Side-chain replacements in a minibinder against a gammaproteobacterial nucleotidyltransferase

The starting design is a helical minibinder of 94 residues that sits against a mostly helical surface of a nucleotidyltransferase from Gammaproteobacteria. All structures and binding effects here are computed, not measured.

Target sequence: MPEQQLSVDVLRKALASLKKAVAKHKDEYVRDAAIRRFEYAYELTYQRLKYCLVQDEGIAQVRRLSRKDLIRLAAEKGLIENAAAWFDYHAARNEAYEHNDETAERIYLIAARFLPDANLLLAELERRNAKPG

Starting binder: MNEEEAYEALKKKLIELGLSEDEAEKLIEKLVNMGPEEAVKELRKEYPEFTKEEILAIIKRRFGLMAALEIASIEELKEYYKEEFPELYKELFQ

A model of the two together, with the target as the first chain:
């Protein structure tokens, strides 16, 4: 599945970019950069979960799932540990374009928390790609 | 094009080429679980009656479905094909 390797490489770069922003001295511009990088990285992780479920369950079932139902199934299948945390990431991603200062501060904290969970998923995806399929 | 539209476009094409609905659905499951060059080889093996043009039409719709599944943006996926599958890229996009 060569297309999956491209998507994993893109995710790796996106998470490294988010890590850089979260590691910098925080100001308004760094905060806004981290939020944008979180939006992008979250969407990539969602795409990776969808593709893994297509492999495991079949495209006919997966193509009809809502985003929340997809996250639930991903947790049931062990791709992620905690569906509730990923619901929070989903909600934060949806709020990222509705900026006020209070919302931006909350999303920044969620983005920092997302990073280790997303890196666990990245490690699982890299493990899957190392196995002959 | 959304996932449903892309899936149905590929299924419709396969039915036009003579597959039953069940056969088309099973083939789509296979095609999304292998790489594009492997997909060409599988189609030639299982459907020797398909012309090169027909196989390319199937692979082009598979590409659209993979993009709609958000594997990568269309532009990123094209660039990946150009680098990794240059002859197939030329046949599909040039």
């Amino acid at each position: 599945m060569p297309e999956q390797q491209l998507s994993v490489d893109v995710l790796r770069k996106a998470l490294a970019s988010l890590k850089k922003a979260v590691a910098k001295h925080k100001d308004e511009y760094v905060r806004d950069a981290a939020i944008r990088r979180f939006e992008y990285a979250y969407e990539l992780t969602y795409q990776r979960l969808k593709y893994c479920l297509v492999q495991d369950e079949g495209i006919a079932q997966v193509r009809r799932l809502s985003r929340k139902d997809l996250i639930r199934l991903a947790a049931e299948k062990g791709l992620i540990e905690n569906a509730a945390a990923w619901f929070d990431y989903h909600a934060a991603r949806n709020e990222a374009y509705e900026h006020n200062d209070e919302t931006a501060e909350r999303i920044y904290l969620i983005a920092a928390r997302f990073l280790p969970d997303a890196n666990l998923l990245l490690a699982e995806l890299e493990r899957r790609n190392a196995k002959p399929g | 094009m959304n996932e449903e539209e892309a899936y149905e476009a590929l299924k419709k094409k396969l039915i036009e080429l003579g597959l039953s609905e069940d056969e088309a659905e099973k083939l789509i499951e296979k095609l999304v679980n292998m790489g594009p060059e492997e997909a060409v080889k599988e189609l030639r093996k299982e459907y020797p009656e398909f012309t090169k043009e027909e196989i390319l039409a199937i692979i082009k719709r598979r590409f659209g479905l993979m993009a709609a599944l958000e594997i990568a943006s269309i532009e990123e996926l094209k660039e990946y094909y150009k680098e990794e599958f240059p002859e197939l890229y030329k046949e599909l996009f040039q």

Binder helix 1 offers glutamates to target Lys50, Arg63 and Arg64, while helices 1, 2 and 4 gather around target Ile59. Helix 5 and the loop before it lie against the target's N-terminal helix. Each variant is compared with the baseline, the best design so far.

1. The replacements are glutamate 29 to aspartate, glutamate 70 to phenylalanine and alanine 72 to leucine. Glu29 hydrogen-bonds to the target backbone at Ile59 and Ala60, Glu70 lies against target Gln47, and Ala72 grazes target Leu6 and Ser7. The combination is predicted to be unfavorable for binding and is dropped. The variant cannot be placed reliably, so contacts offer no explanation.

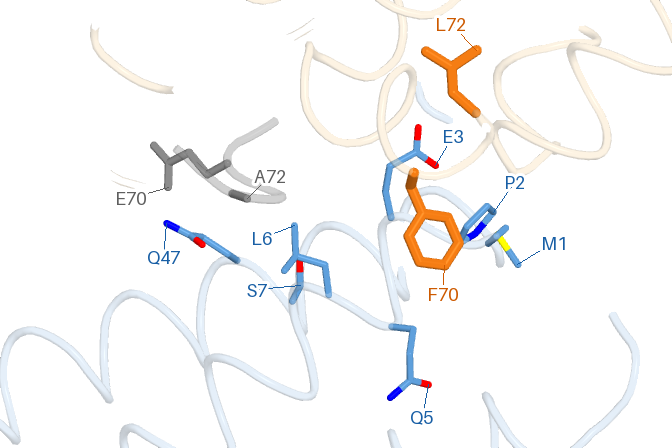
Glutamate 70 to phenylalanine and alanine 72 to leucine near target Leu6, Ser7 and Gln47, with old side chains gray, new ones orange and target residues blue. The close-ups each come from a single predicted structure, whose polar contacts are dashed; only those that persist from model to model count as bonds in the text.

2. This variant changes arginine 62 to proline and methionine 66 to isoleucine. Arg62 forms a salt bridge with target Glu3, which Met66 brushes. Relative to the baseline, it is predicted to bind worse and is set aside. No dependable complex emerges, perhaps because proline disturbs binder helix 4.

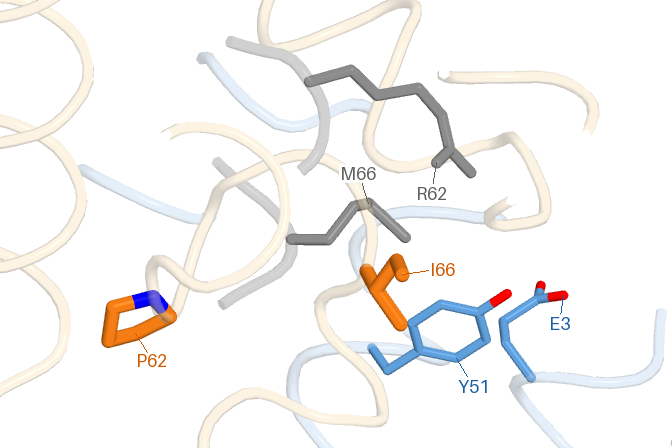
Arginine 62 to proline and methionine 66 to isoleucine, with target Glu3 and Tyr51.

3. Three neighbors change: leucine 69 to methionine, glutamate 70 to phenylalanine and isoleucine 71 to glutamate. Leu69 touches target Ile59, Glu70 sits near target Glu43, and Ile71 meets target Glu3 and Tyr51. The modelled binder engages the target more tightly and becomes the baseline. Phe70 nestles among target Glu3, Gln4, Ser7, Arg48 and Tyr51, Met69 reaches target Tyr51 and Val54, and Glu71 now neighbors target Glu43. The ring's broad packing may help, though its effect is not isolated.

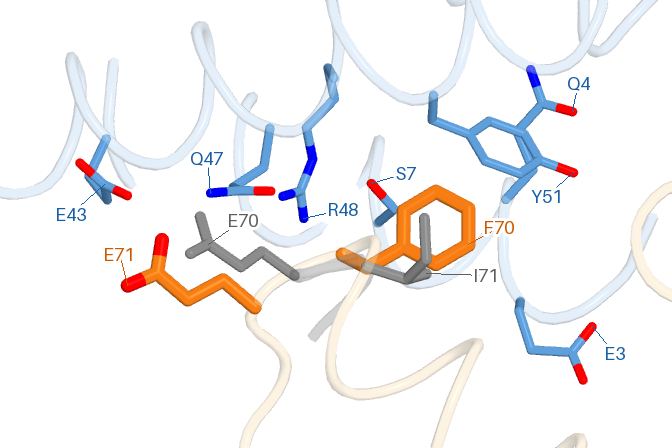
Glutamate 70 to phenylalanine and isoleucine 71 to glutamate, with target Glu43, Arg48 and Tyr51.

4. Next come glutamate 8 to arginine, phenylalanine 70 to arginine and phenylalanine 85 to tyrosine. Glu8 pairs with target Arg63, Phe70 lies against target Arg48 and Tyr51, and Phe85 covers target Pro2. Carrying these, the binder is expected to bind far worse than the baseline, which stays. Its placement is uncertain, but new positive charges beside target arginines could be repelled.

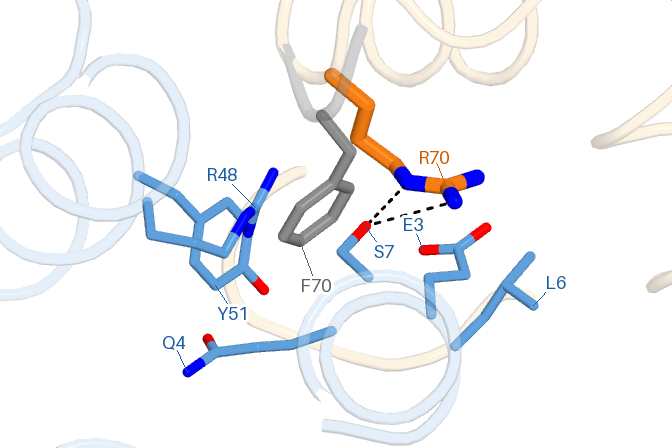
Phenylalanine 70 to arginine, with target Glu3, Arg48 and Tyr51.

5. The replacements are methionine 34 to tyrosine, glutamate 71 to arginine and tyrosine 80 to phenylalanine. Met34 grazes target Met1, Glu71 touches target Glu43 and Gln47, and Tyr80 hydrogen-bonds to the backbone of target Pro2. The binder is essentially unchanged in predicted binding, so the baseline stays. Tyr34 and Arg71 find no lasting partner, Phe80 packs without the hydrogen bond, and binder Val32 loses its bond to target Tyr51. Small gains and losses may cancel.

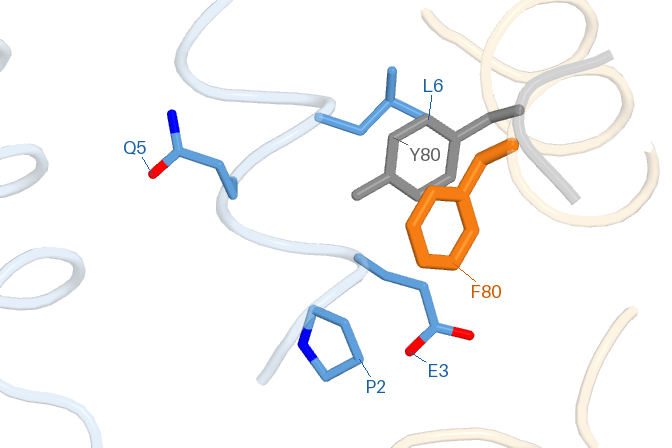
Tyrosine 80 to phenylalanine, with target Pro2, Glu3 and Leu6.

6. This variant changes lysine 11 to glutamate, alanine 68 to proline and leucine 77 to proline. Lys11 sits near target Arg63, Ala68 skims target Gln47, and Leu77 rests on target Leu6. The set is computed to be strongly unfavorable for binding and is dropped. No clear binding position emerges, plausibly because prolines break backbone hydrogen bonds in binder helices 4 and 5.

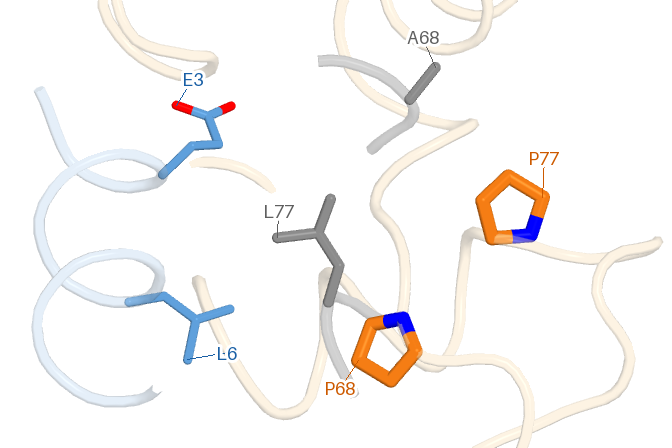
Alanine 68 to proline and leucine 77 to proline, with target Glu3 and Leu6.

7. A single replacement, glutamate 4 to lysine, alters a helix 1 residue paired with target Arg63. Relative to the baseline, it is predicted to bind far worse and is discarded. The complex is poorly defined, but the charge reversal probably turns attraction into repulsion.

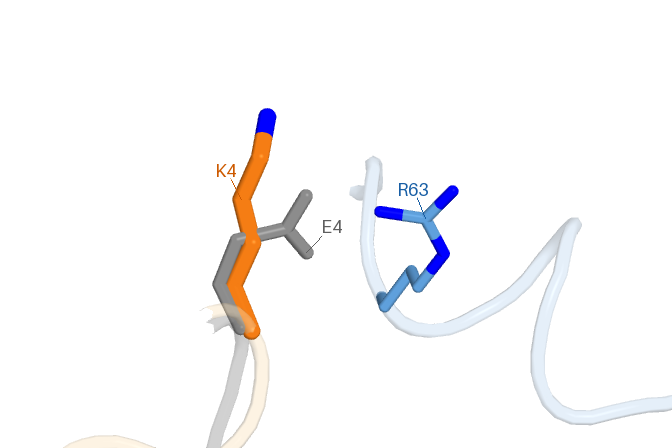
Glutamate 4 to lysine, with target Arg63.

8. Alanine 72 to leucine and glutamate 84 to glutamine alter a loop residue and a helix 5 residue, neither in steady contact with the target. The modelled binder engages the target much more tightly and becomes the baseline. Leu72 reaches target Glu3, Leu6 and Ser7, while Gln84 hydrogen-bonds to target Gln5. Either or both may secure the target's N-terminal helix. Leu72 and Phe70 also appear in variant 1, so their surroundings seem to matter.

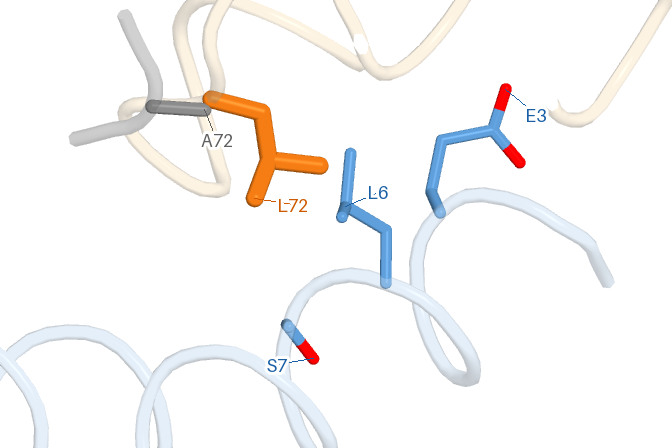
Alanine 72 to leucine, with target Glu3, Leu6 and Ser7.

9. Next come aspartate 22 to glutamate, glutamate 29 to aspartate and methionine 69 to leucine. Asp22 has no regular target partner, Glu29 lies on target Gly58 and Ile59, and Met69 touches target Tyr51 and Val54. Carrying these, the binder is expected to bind better, and all are kept. Asp29 retains a hydrogen bond to the backbone of target Ile59, and binder Leu69 and Leu65 regain contact with that residue. Better burial of this hydrophobic side chain is a possible reason.

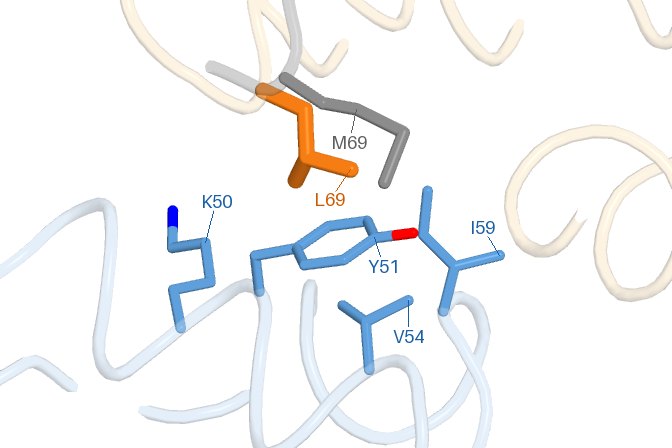
Methionine 69 to leucine, with target Tyr51, Val54 and Ile59.

10. The replacements are glutamate 3 to histidine, glutamate 4 to tryptophan and glutamate 76 to serine. The first two glutamates pair with target Lys50 and Arg63, and the third touches target Leu6. The binder is greatly impaired in predicted binding, so the baseline stays. His3 hydrogen-bonds to target Lys50, Trp4 leans on target Ile59 and Arg63, and Ser76 hardly reaches target Leu6. These contacts apparently cannot make up for the lost salt bridges and packing.

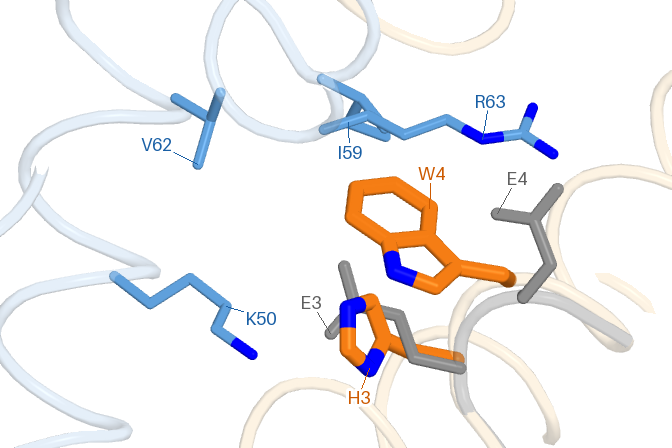
Glutamate 3 to histidine and glutamate 4 to tryptophan, with target Lys50, Ile59 and Arg63.

11. This variant changes leucine 69 to histidine and tyrosine 81 to arginine. Leu69 touches target Ile59, while Tyr81 covers target Pro2 and hydrogen-bonds to target Glu3. The pair is computed to be strongly unfavorable for binding and is dropped. No reliable placement results, perhaps because more polar side chains suit these packing sites poorly.

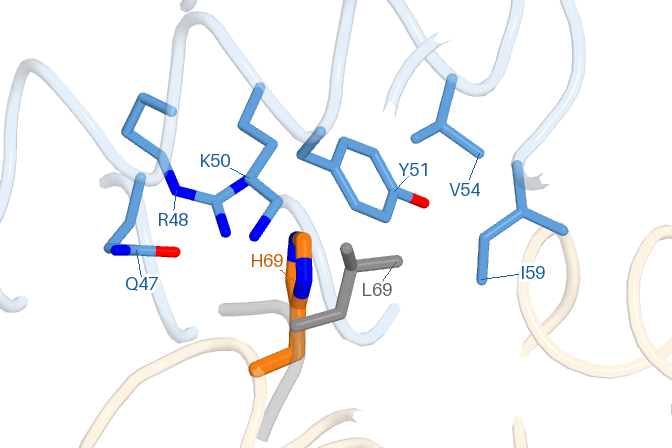
Leucine 69 to histidine, with target Lys50, Tyr51 and Ile59.

12. Next come glutamate 4 to lysine, glutamate 8 to alanine and arginine 62 to phenylalanine. Both glutamates pair with target Arg63, and Arg62 with target Glu3. Relative to the baseline, the variant is predicted to bind far worse and is discarded. Its contacts are uncertain, but variant 7 suggests that binder Lys4 alone could account for the loss.

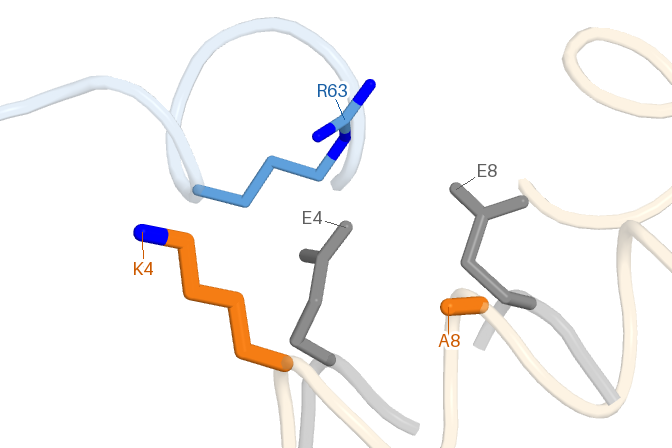
Glutamate 4 to lysine and glutamate 8 to alanine, with target Arg63.

13. Leucine 77 to isoleucine reshapes a helix 5 side chain touching target Pro2, Glu3 and Leu6. The modelled binder engages the target about as tightly as the baseline, which stays. Ile77 still meets target Glu3 and Leu6, so either hydrophobic shape seems adequate. Binder Arg62 loses its salt bridge without evident cost.

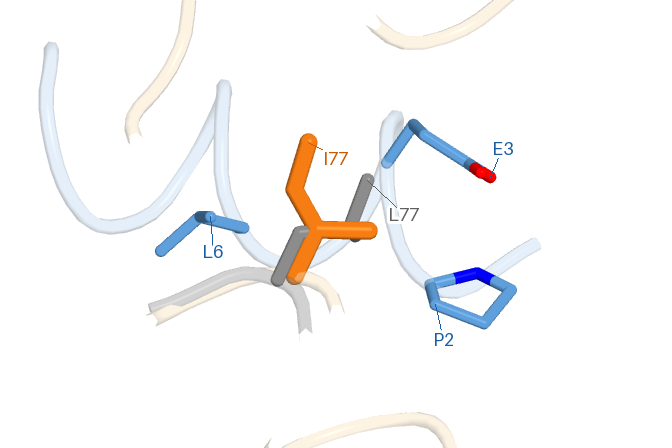
Leucine 77 to isoleucine, with target Pro2, Glu3 and Leu6.

14. Glutamate 71 to glycine removes a loop side chain lying on target Gln47, near target Glu43. Carrying it, the binder is expected to bind better and becomes the baseline. Gly71 only skims the target, while binder Phe70 gains target Met1 and binder Leu72 trades target Glu3 for Val10. Relief of charge repulsion may help, but variant 5 also removes this acid without a net gain, so loop flexibility may contribute.

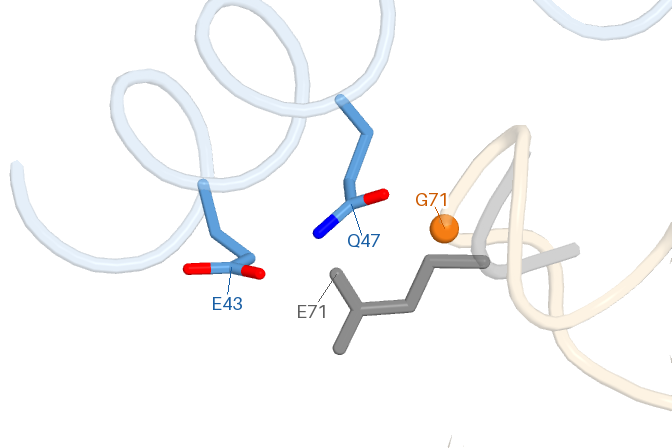
Glutamate 71 to glycine, with target Glu43 and Gln47.

15. Tyrosine 80 to alanine removes a helix 5 ring resting on target Pro2 and Leu6. The binder is improved in predicted binding, and the replacement is kept. Ala80 makes little contact, but binder Leu72 and Tyr81 pick up target Glu3 and Pro2 respectively, and binder Gln84 re-forms its hydrogen bond to target Gln5. The smaller residue may let its neighbors settle closer.

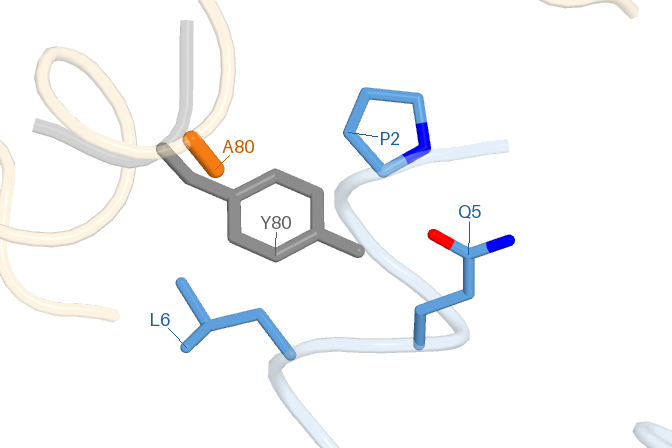
Tyrosine 80 to alanine, with target Pro2, Gln5 and Leu6.

16. Leucine 69 to glutamate alters a helix 4 residue set against target Lys50, Tyr51 and Ile59. It is predicted to be strongly unfavorable for binding and is dropped. No trustworthy complex emerges, and burying a charge here probably costs more than the nearby lysine can repay.

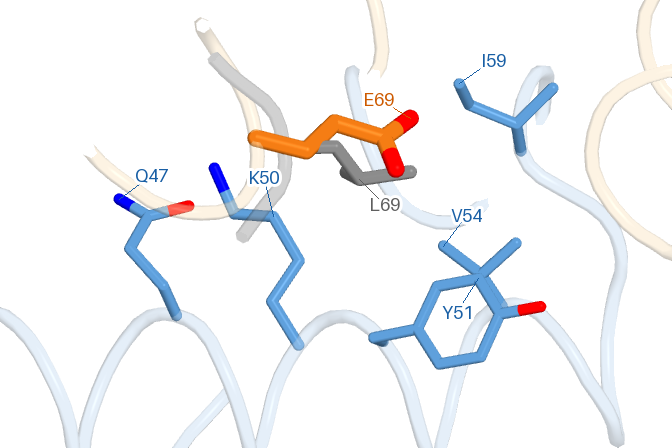
Leucine 69 to glutamate, with target Lys50, Tyr51 and Ile59.

The best design is variant 15, predicted to bind far better than the start, with a confidently modelled interface. It carries the new residues Glu22, Asp29, Phe70, Gly71, Leu72, Ala80 and Gln84.

Final binder: MNEEEAYEALKKKLIELGLSEEEAEKLIDKLVNMGPEEAVKELRKEYPEFTKEEILAIIKRRFGLMAALFGLSIEELKEAYKEQFPELYKELFQ

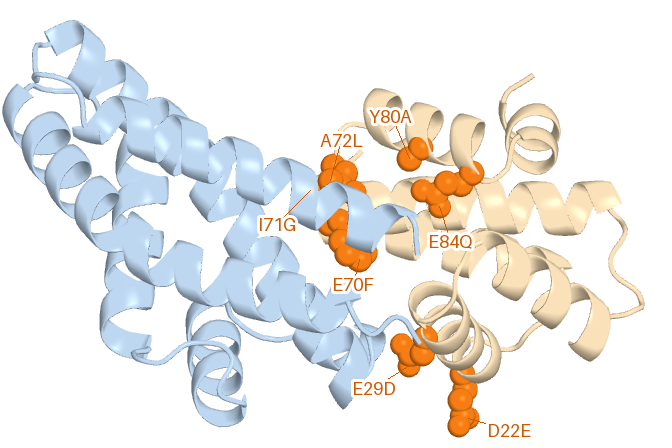
The final complex, with the target pale blue, the binder pale orange and side chains that differ from the start as orange spheres.

Against this target, the predictions favor acidic side chains at binder positions 3, 4 and 8, facing target Lys50 and Arg63, with the clearest evidence at position 4. In the center they favor leucine at 69 against target Ile59 and, in combination with other replacements, phenylalanine at 70 against target Arg48 and Tyr51. Along the target's N-terminal helix, the preferred binder offers leucine at 72, leucine or isoleucine at 77, tyrosine at 81 and a hydrogen-bonding glutamine at 84, with small residues at 71 and 80. The predictions argue against swapping the helix 1 acids for positive or neutral residues, placing polar or charged side chains at 69, and, less directly, putting arginine at 70 or 81 or proline in helices 4 and 5.